# Mutating a nanobody against a response regulatory domain

The target is a response regulatory domain-containing protein.

Target sequence: MPKILLVGQDVRLLGTRAAVLRKTRAQVNYCLGSQAVGRVKSERPDLVVLCHSLLEGEAESIADDIRKCCKTTKVLMVLSEAGTEFPLQDGKFDAICLSRPDRLIACAKGLLGGPLPHCVQGMKGNGEATLAP

Starting nanobody, numbered sequentially like the target: QVQLVEYGGGSVQAGGYLRLSCVASGSTYDFYLMGWYRQAPGKERELVASILGEGHTKYADSVKGRFTISRDNAKNTVYLQMNSLKPEDTAVYYCAASVNGLLNNKYWGQGTQVTVSS

Predicted structure:
């Protein structure tokens, strides 16, 4: 059974998002940002979901610490629907999405199920002529 | 089979402009994250700009204010308007696309050359 640790600053929102993420059939726990790295080390979740309610720079710092201690843990950054820009740092996050339930569920499933979109793998298996140019 | 095909590359003088487009074909995918990367000779490939299906964007600091990314979701097409081009913008530009916002499992185009001469 996959394990998800949901991390944020707003306890009410964490409860709501945990309920949404449980539709992936994962075991979902949540904590505050200050507890995240300790919880990852002790619980060894398959996926950490970092909410937009975290303080500026806090999500990036948590992701850095996870990369150092727990290389197999996937990291999803959840964006605010209100913003127009998103953070993107090389190697820090495995995925990003908006907080909308359908996006959150789809993105979490994609990370927990490995690299299996609903479509075939793209250019990796290109034994066939691509002919585009 | 997914193909990403870039259009609009070429040579321009500094201060000029180019508009790149990238069409994702294969018809079985809605790509949530699309973007542009570039690689200059002797350098690693770097992010230029990315855009989500809802229109949220990210730009490299070196191109902010000069480049604009946009997309047409109905056509699975992403665009890069490149204004005020500088010689340091010279690179091969690659289109990238990802399902479900995954950052490490992208489909890549073959690249298009952009050359900015002084």
């Amino acid at each position: 059974m996959p394990k998800i640790l949901l991390v944020g600053q707003d306890v009410r929102l964490l409860g709501t998002r945990a309920a949404v993420l449980r539709k992936t059939r994962a075991q979902v726990n949540y904590c505050l940002g200050s507890q995240a790295v300790g919880r990852v080390k002790s619980e060894r979740p398959d996926l950490v979901v970092l909410c937009h309610s975290l303080l500026e720079g806090e999500a990036e710092s948590i992701a850095d610490d996870i990369r150092k201690c727990c290389k197999t843990t996937k990291v999803l950054m959840v964006l605010s629907e209100a913003g127009t820009e998103f953070p993107l740092q090389d190697g820090k996050f495995d995925a990003i999405c908006l907080s909308r339930p359908d996006r959150l569920i789809a993105c979490a499933k994609g990370l927990l199920g490995g690299p299996l979109p609903h479509c075939v793998q793209g250019m990796k298996g290109n034994g066939e002529a691509t002919l585009a140019p | 089979q997914v193909q990403l095909v870039e259009y609009g590359g070429g040579s321009v003088q500094a201060g000029g402009y180019l508009r790149l487009s990238c069409v994702a074909s294969g018809s079985t995918y809605d790509f949530y994250l699309m973007g542009w990367y570039r690689q200059a000779p002797g350098k690693e490939r770097e992010l230029v700009a990315s855009i989500l299906g809802e229109g949220h964007t990210k730009y490299a600091d070196s191109v902010k204010g000069r480049f604009t990314i946009s997309r047409d979701n109905a056509k699975n097409t992403v665009y890069l308007q490149m204004n005020s081009l500088k010689p340091e913008d010279t690179a091969v530009y690659y289109c990238a696309a990802s399902v479900n916002g995954l950052l490490n499992n992208k489909y890549w185009g073959q690249g298009t050359q952009v050359t900015v001469s002084s």

All structures and binding changes here are computed predictions, unconfirmed by measurement.

## 1. Y29F/K58F

The binder's Tyr29, in CDR1, rests on target Pro117, while its Lys58, in CDR2, lies against target Phe86 and Leu88. Does Y29F/K58F leave binding intact?

Yes, and predicted binding improves, so this becomes the template for the next step. Phe58 keeps both partners, while Phe29 has no steady contact. The pose shifts, bringing binder Phe31 onto target Arg103 and Ala106. A ring probably suits the hydrophobic Phe86 and Leu88 better than lysine does, though neither mutation is tested alone.

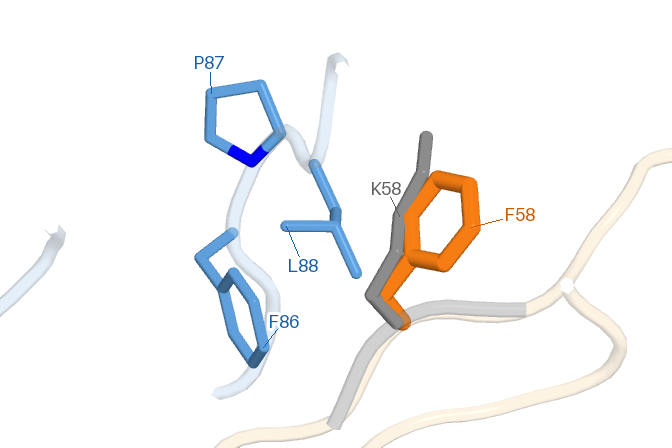
K58F, with the old side chain gray, the new one orange, and target Phe86, Pro87 and Leu88 blue. Each close-up shows one of several predicted models, with close polar atoms joined by dashes; the text follows the consensus of the predictions, so the two can differ.

## 2. F31L/S50E

Phe31 in CDR1 now touches target Arg103 and Ala106, and Ser50 in CDR2 grazes target Phe86 and Leu88. Would F31L/S50E make binding worse or better?

Far worse, by prediction. No reliable pose emerges. Losing the ring or putting a charge beside hydrophobic residues could each be responsible.

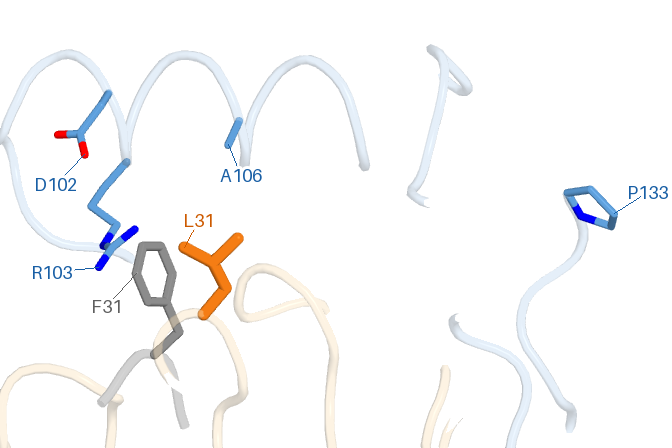
F31L beside target Arg103 and Ala106.

## 3. L103G

Leu103 in CDR3 nestles among target Leu88, Phe93, Asp94, Ala95 and Ile96, and its backbone hydrogen-bonds to that of Asp94. Is it true that L103G would leave binding unaffected?

No, predicted binding drops sharply, and the binder cannot be placed with confidence. Glycine presumably empties this largely hydrophobic pocket and loosens the loop.

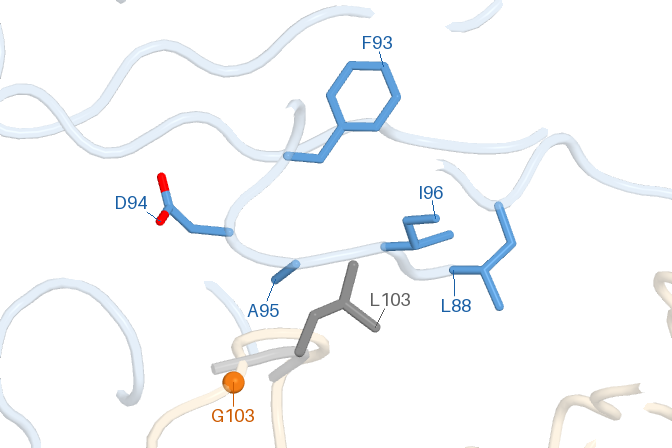
L103G laid onto the template's pose, with target Leu88, Phe93 and Ile96.

## 4. F31Y

The template's Phe31 leans on Arg103 and Ala106 in a target helix. True or false: F31Y would boost affinity?

False; predicted affinity stays about level, and Phe31 is retained. Tyrosine keeps both contacts and adds a hydrogen bond to target Arg103, which may merely replace one with water.

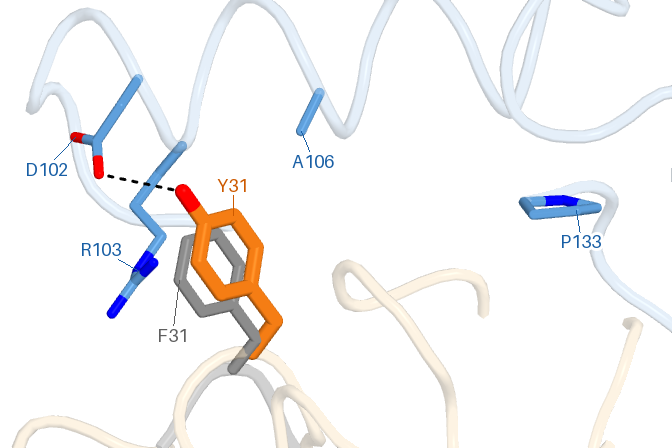
F31Y beside target Arg103 and Ala106.

## 5. L52W

Leu52 in CDR2 sits against target Phe86 and Leu98. Is binding better after L52W, or not?

Not. It is predicted to be much worse, with no dependable pose. Tryptophan is also hydrophobic, but probably too bulky for this space.

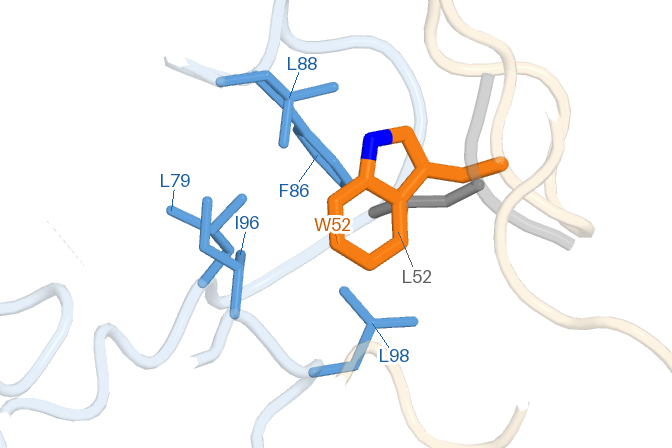
L52W among target Phe86, Ile96 and Leu98.

## 6. F58R/Y107P

Binder Phe58 covers target Phe86 and Leu88, whereas Tyr107 in CDR3 has no lasting contact. Would F58R/Y107P hurt the binder's grip?

Yes, the modelled grip weakens greatly, and no convincing complex forms. Arginine returns a charge to a hydrophobic patch and proline may distort CDR3, but their effects cannot be separated.

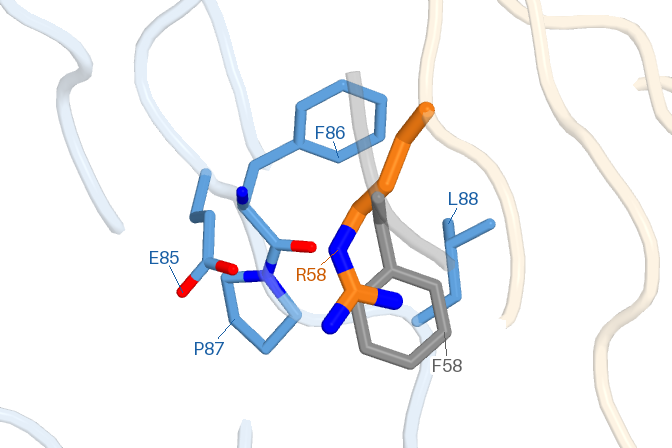
F58R beside target Phe86 and Leu88.

## 7. L102R

Leu102 in CDR3 touches Gly110 and Leu111 in a target helix. Does L102R leave binding intact?

Yes, and predicted binding improves, so the mutation joins the template. Arg102 still contacts Leu111 and hydrogen-bonds to the backbone of Gly110. Its long stem plausibly stands in for leucine while its tip reaches a carbonyl. The pose also shifts: binder Tyr32 settles onto target Cys97, Leu98 and Arg103, while binder Phe31 loses its contacts.

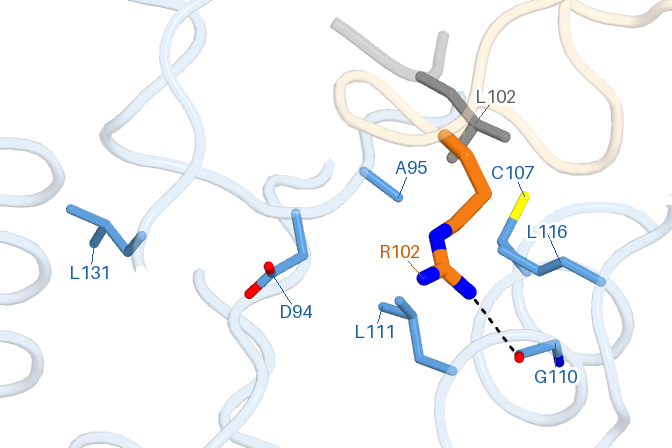
L102R beside target Gly110 and Leu111.

## 8. H56D

His56 in CDR2 touches Gly83 in a target loop and hydrogen-bonds to its backbone. Would H56D make binding worse or better?

Much worse in the prediction, which yields no trustworthy pose. Aspartate is short and charged, probably a poor substitute for a ring near target Leu79 and Leu98.

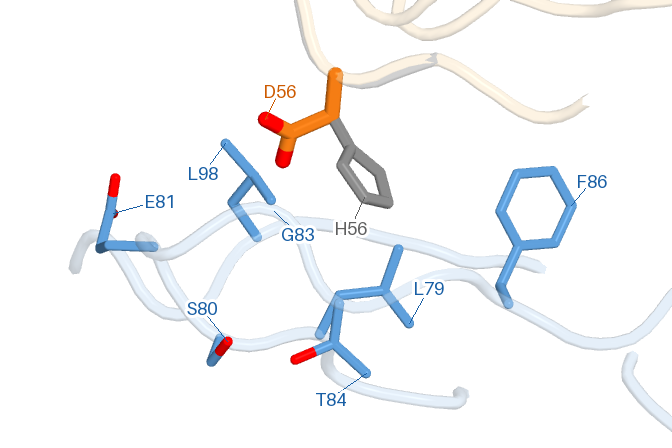
H56D laid onto the template's pose, with target Leu79, Gly83 and Leu98.

## 9. E54M

Glu54 in CDR2 forms salt bridges with target Arg100 and Arg103 and rests on target Leu98. Is it true that E54M would leave binding unaffected?

No, computed binding falls steeply, and the binder's placement becomes uncertain. Methionine could offer packing but cannot form salt bridges, which suggests that the charge matters.

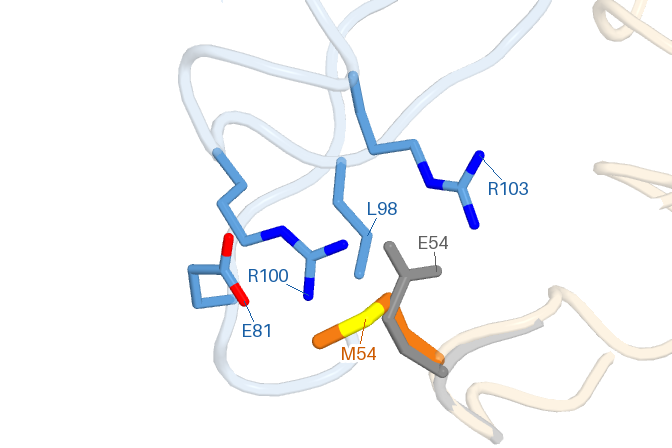
E54M laid onto the template's pose, with target Leu98, Arg100 and Arg103.

## 10. S50M

In the current template, Ser50 makes no steady contact with the target. True or false: S50M would boost affinity?

False; predicted affinity goes down. Met50 reaches target Leu88, but the pose shifts. A larger side chain may disturb the surrounding fit, as glutamate might have in step 2.

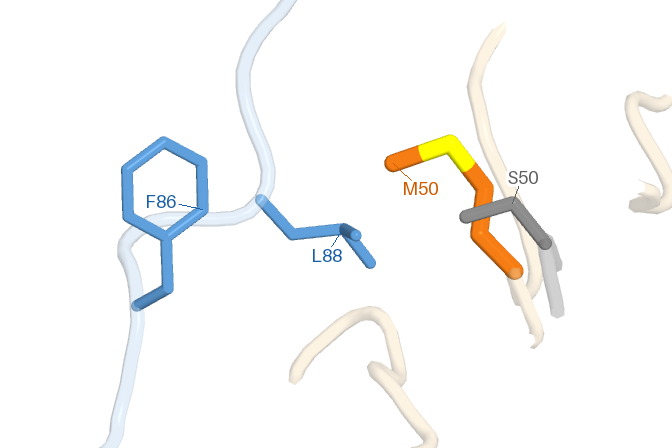
S50M beside target Phe86 and Leu88.

## 11. F29S

Binder Phe29 also lacks a consistent partner on the target. Is binding better after F29S, or not?

Not better; it is predicted to be about unchanged, so Phe29 stays. Ser29 finds no partner either, which likely explains the tolerance, although some CDR2 contacts rearrange.

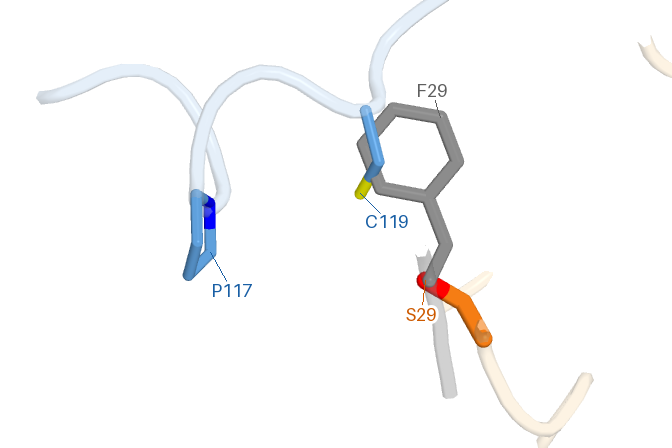
F29S with target Pro117 and Cys119.

## 12. H56Y

Binder His56 still meets target Gly83 through packing and a hydrogen bond. Would H56Y hurt the binder's grip?

No, it is expected to improve it, and the template takes the mutation. Tyr56 lies against target Leu79 and Leu98 and hydrogen-bonds to the backbone of target Thr84. Framework Tyr37 also gains contact with target Asp90. The larger ring appears to reach hydrophobic surface that histidine and aspartate serve less well.

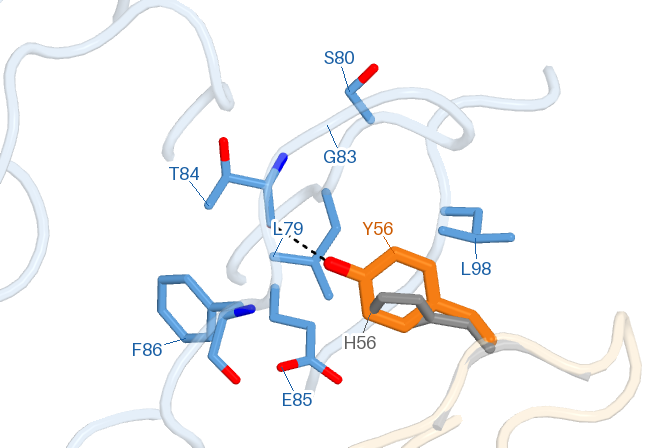
H56Y among target Leu79, Thr84 and Leu98.

## 13. L103F

Binder Leu103 still fills the pocket formed by target Leu88 and Phe93 through Ile96. Does L103F leave binding intact?

No, it severely impairs predicted binding. Phe103 keeps the backbone bond to target Asp94 and touches Asp90, Ala95 and Ile96, but loses Leu88 and Phe93 as the pose shifts. Together with step 3, this suggests a pocket sized for leucine.

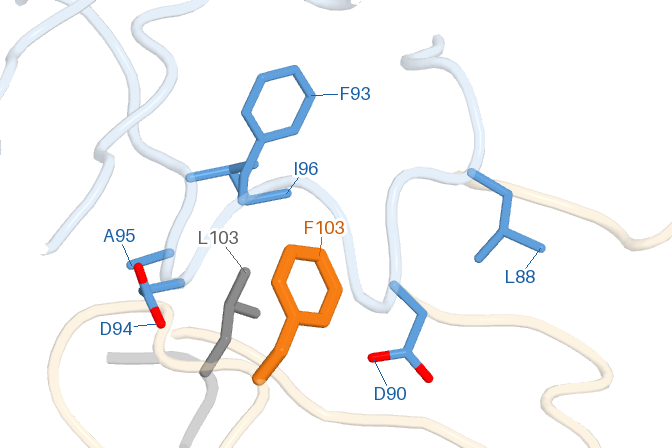
L103F among target Leu88, Asp90, Phe93 and Ile96.

## 14. L52F

Binder Leu52 now contacts Ile96 and Leu98 on a target strand. Would L52F make binding worse or better?

Far worse, the prediction says, and no clear pose results. As with tryptophan, a rigid ring probably crowds a space that leucine fits.

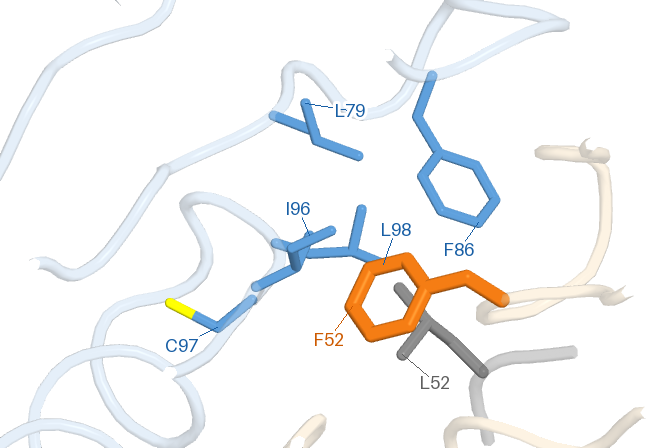
L52F among target Phe86, Ile96 and Leu98.

## 15. Y32T/Y107K

Tyr32 in CDR1 touches target Cys97, Arg103 and Cys107 and hydrogen-bonds to the backbone of Leu98. Binder Tyr107 now rests on target Leu131. Is it true that Y32T/Y107K would leave binding unaffected?

No, predicted binding drops heavily, leaving no credible pose. Threonine is probably too short to replace Tyr32, and lysine may suit Leu131 poorly. Either could account for the loss.

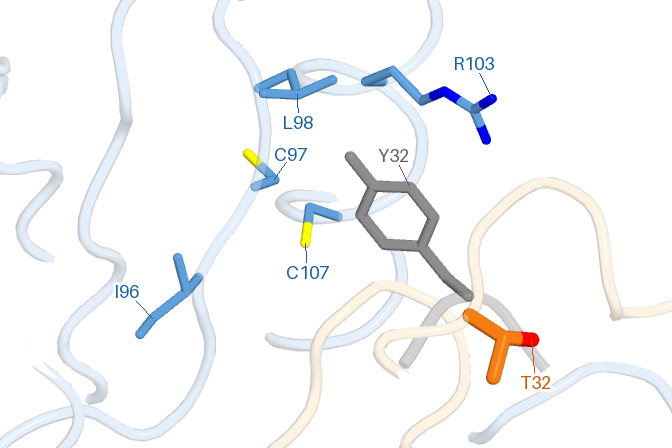
Y32T beside target Cys97, Leu98, Arg103 and Cys107.

## What this target wants

The best design carries Y29F/H56Y/K58F/L102R. It is predicted to bind far better than the starting nanobody, with moderate confidence in its modelled interface.

Final sequence: QVQLVEYGGGSVQAGGYLRLSCVASGSTFDFYLMGWYRQAPGKERELVASILGEGYTFYADSVKGRFTISRDNAKNTVYLQMNSLKPEDTAVYYCAASVNGRLNNKYWGQGTQVTVSS

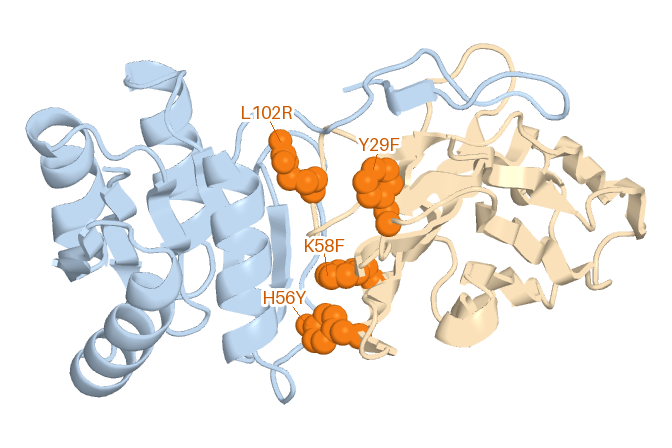
The final complex, with the target pale blue, the binder pale orange and the mutated side chains as orange spheres.

In the binder's CDR2, the predictions favor aromatic Tyr56 and Phe58 with the smaller Leu52, together covering target Leu79, Phe86, Leu88, Ile96 and Leu98. Beside them, they favor acidic Glu54 facing target Arg100 and Arg103.

In CDR3, they favor Leu103 in its pocket and Arg102 reaching the backbone of target Gly110, while the loop's own backbone pairs with target Asp94 and Ile96. In CDR1, Tyr32 looks worth keeping, although it, like Phe58, is never mutated alone. Binder position 29 tolerates serine, and 31 tolerates tyrosine.

The predictions argue against aromatic rings at binder positions 52 and 103, glycine at 103, a long side chain at 50, aspartate at 56 and loss of the charge at 54.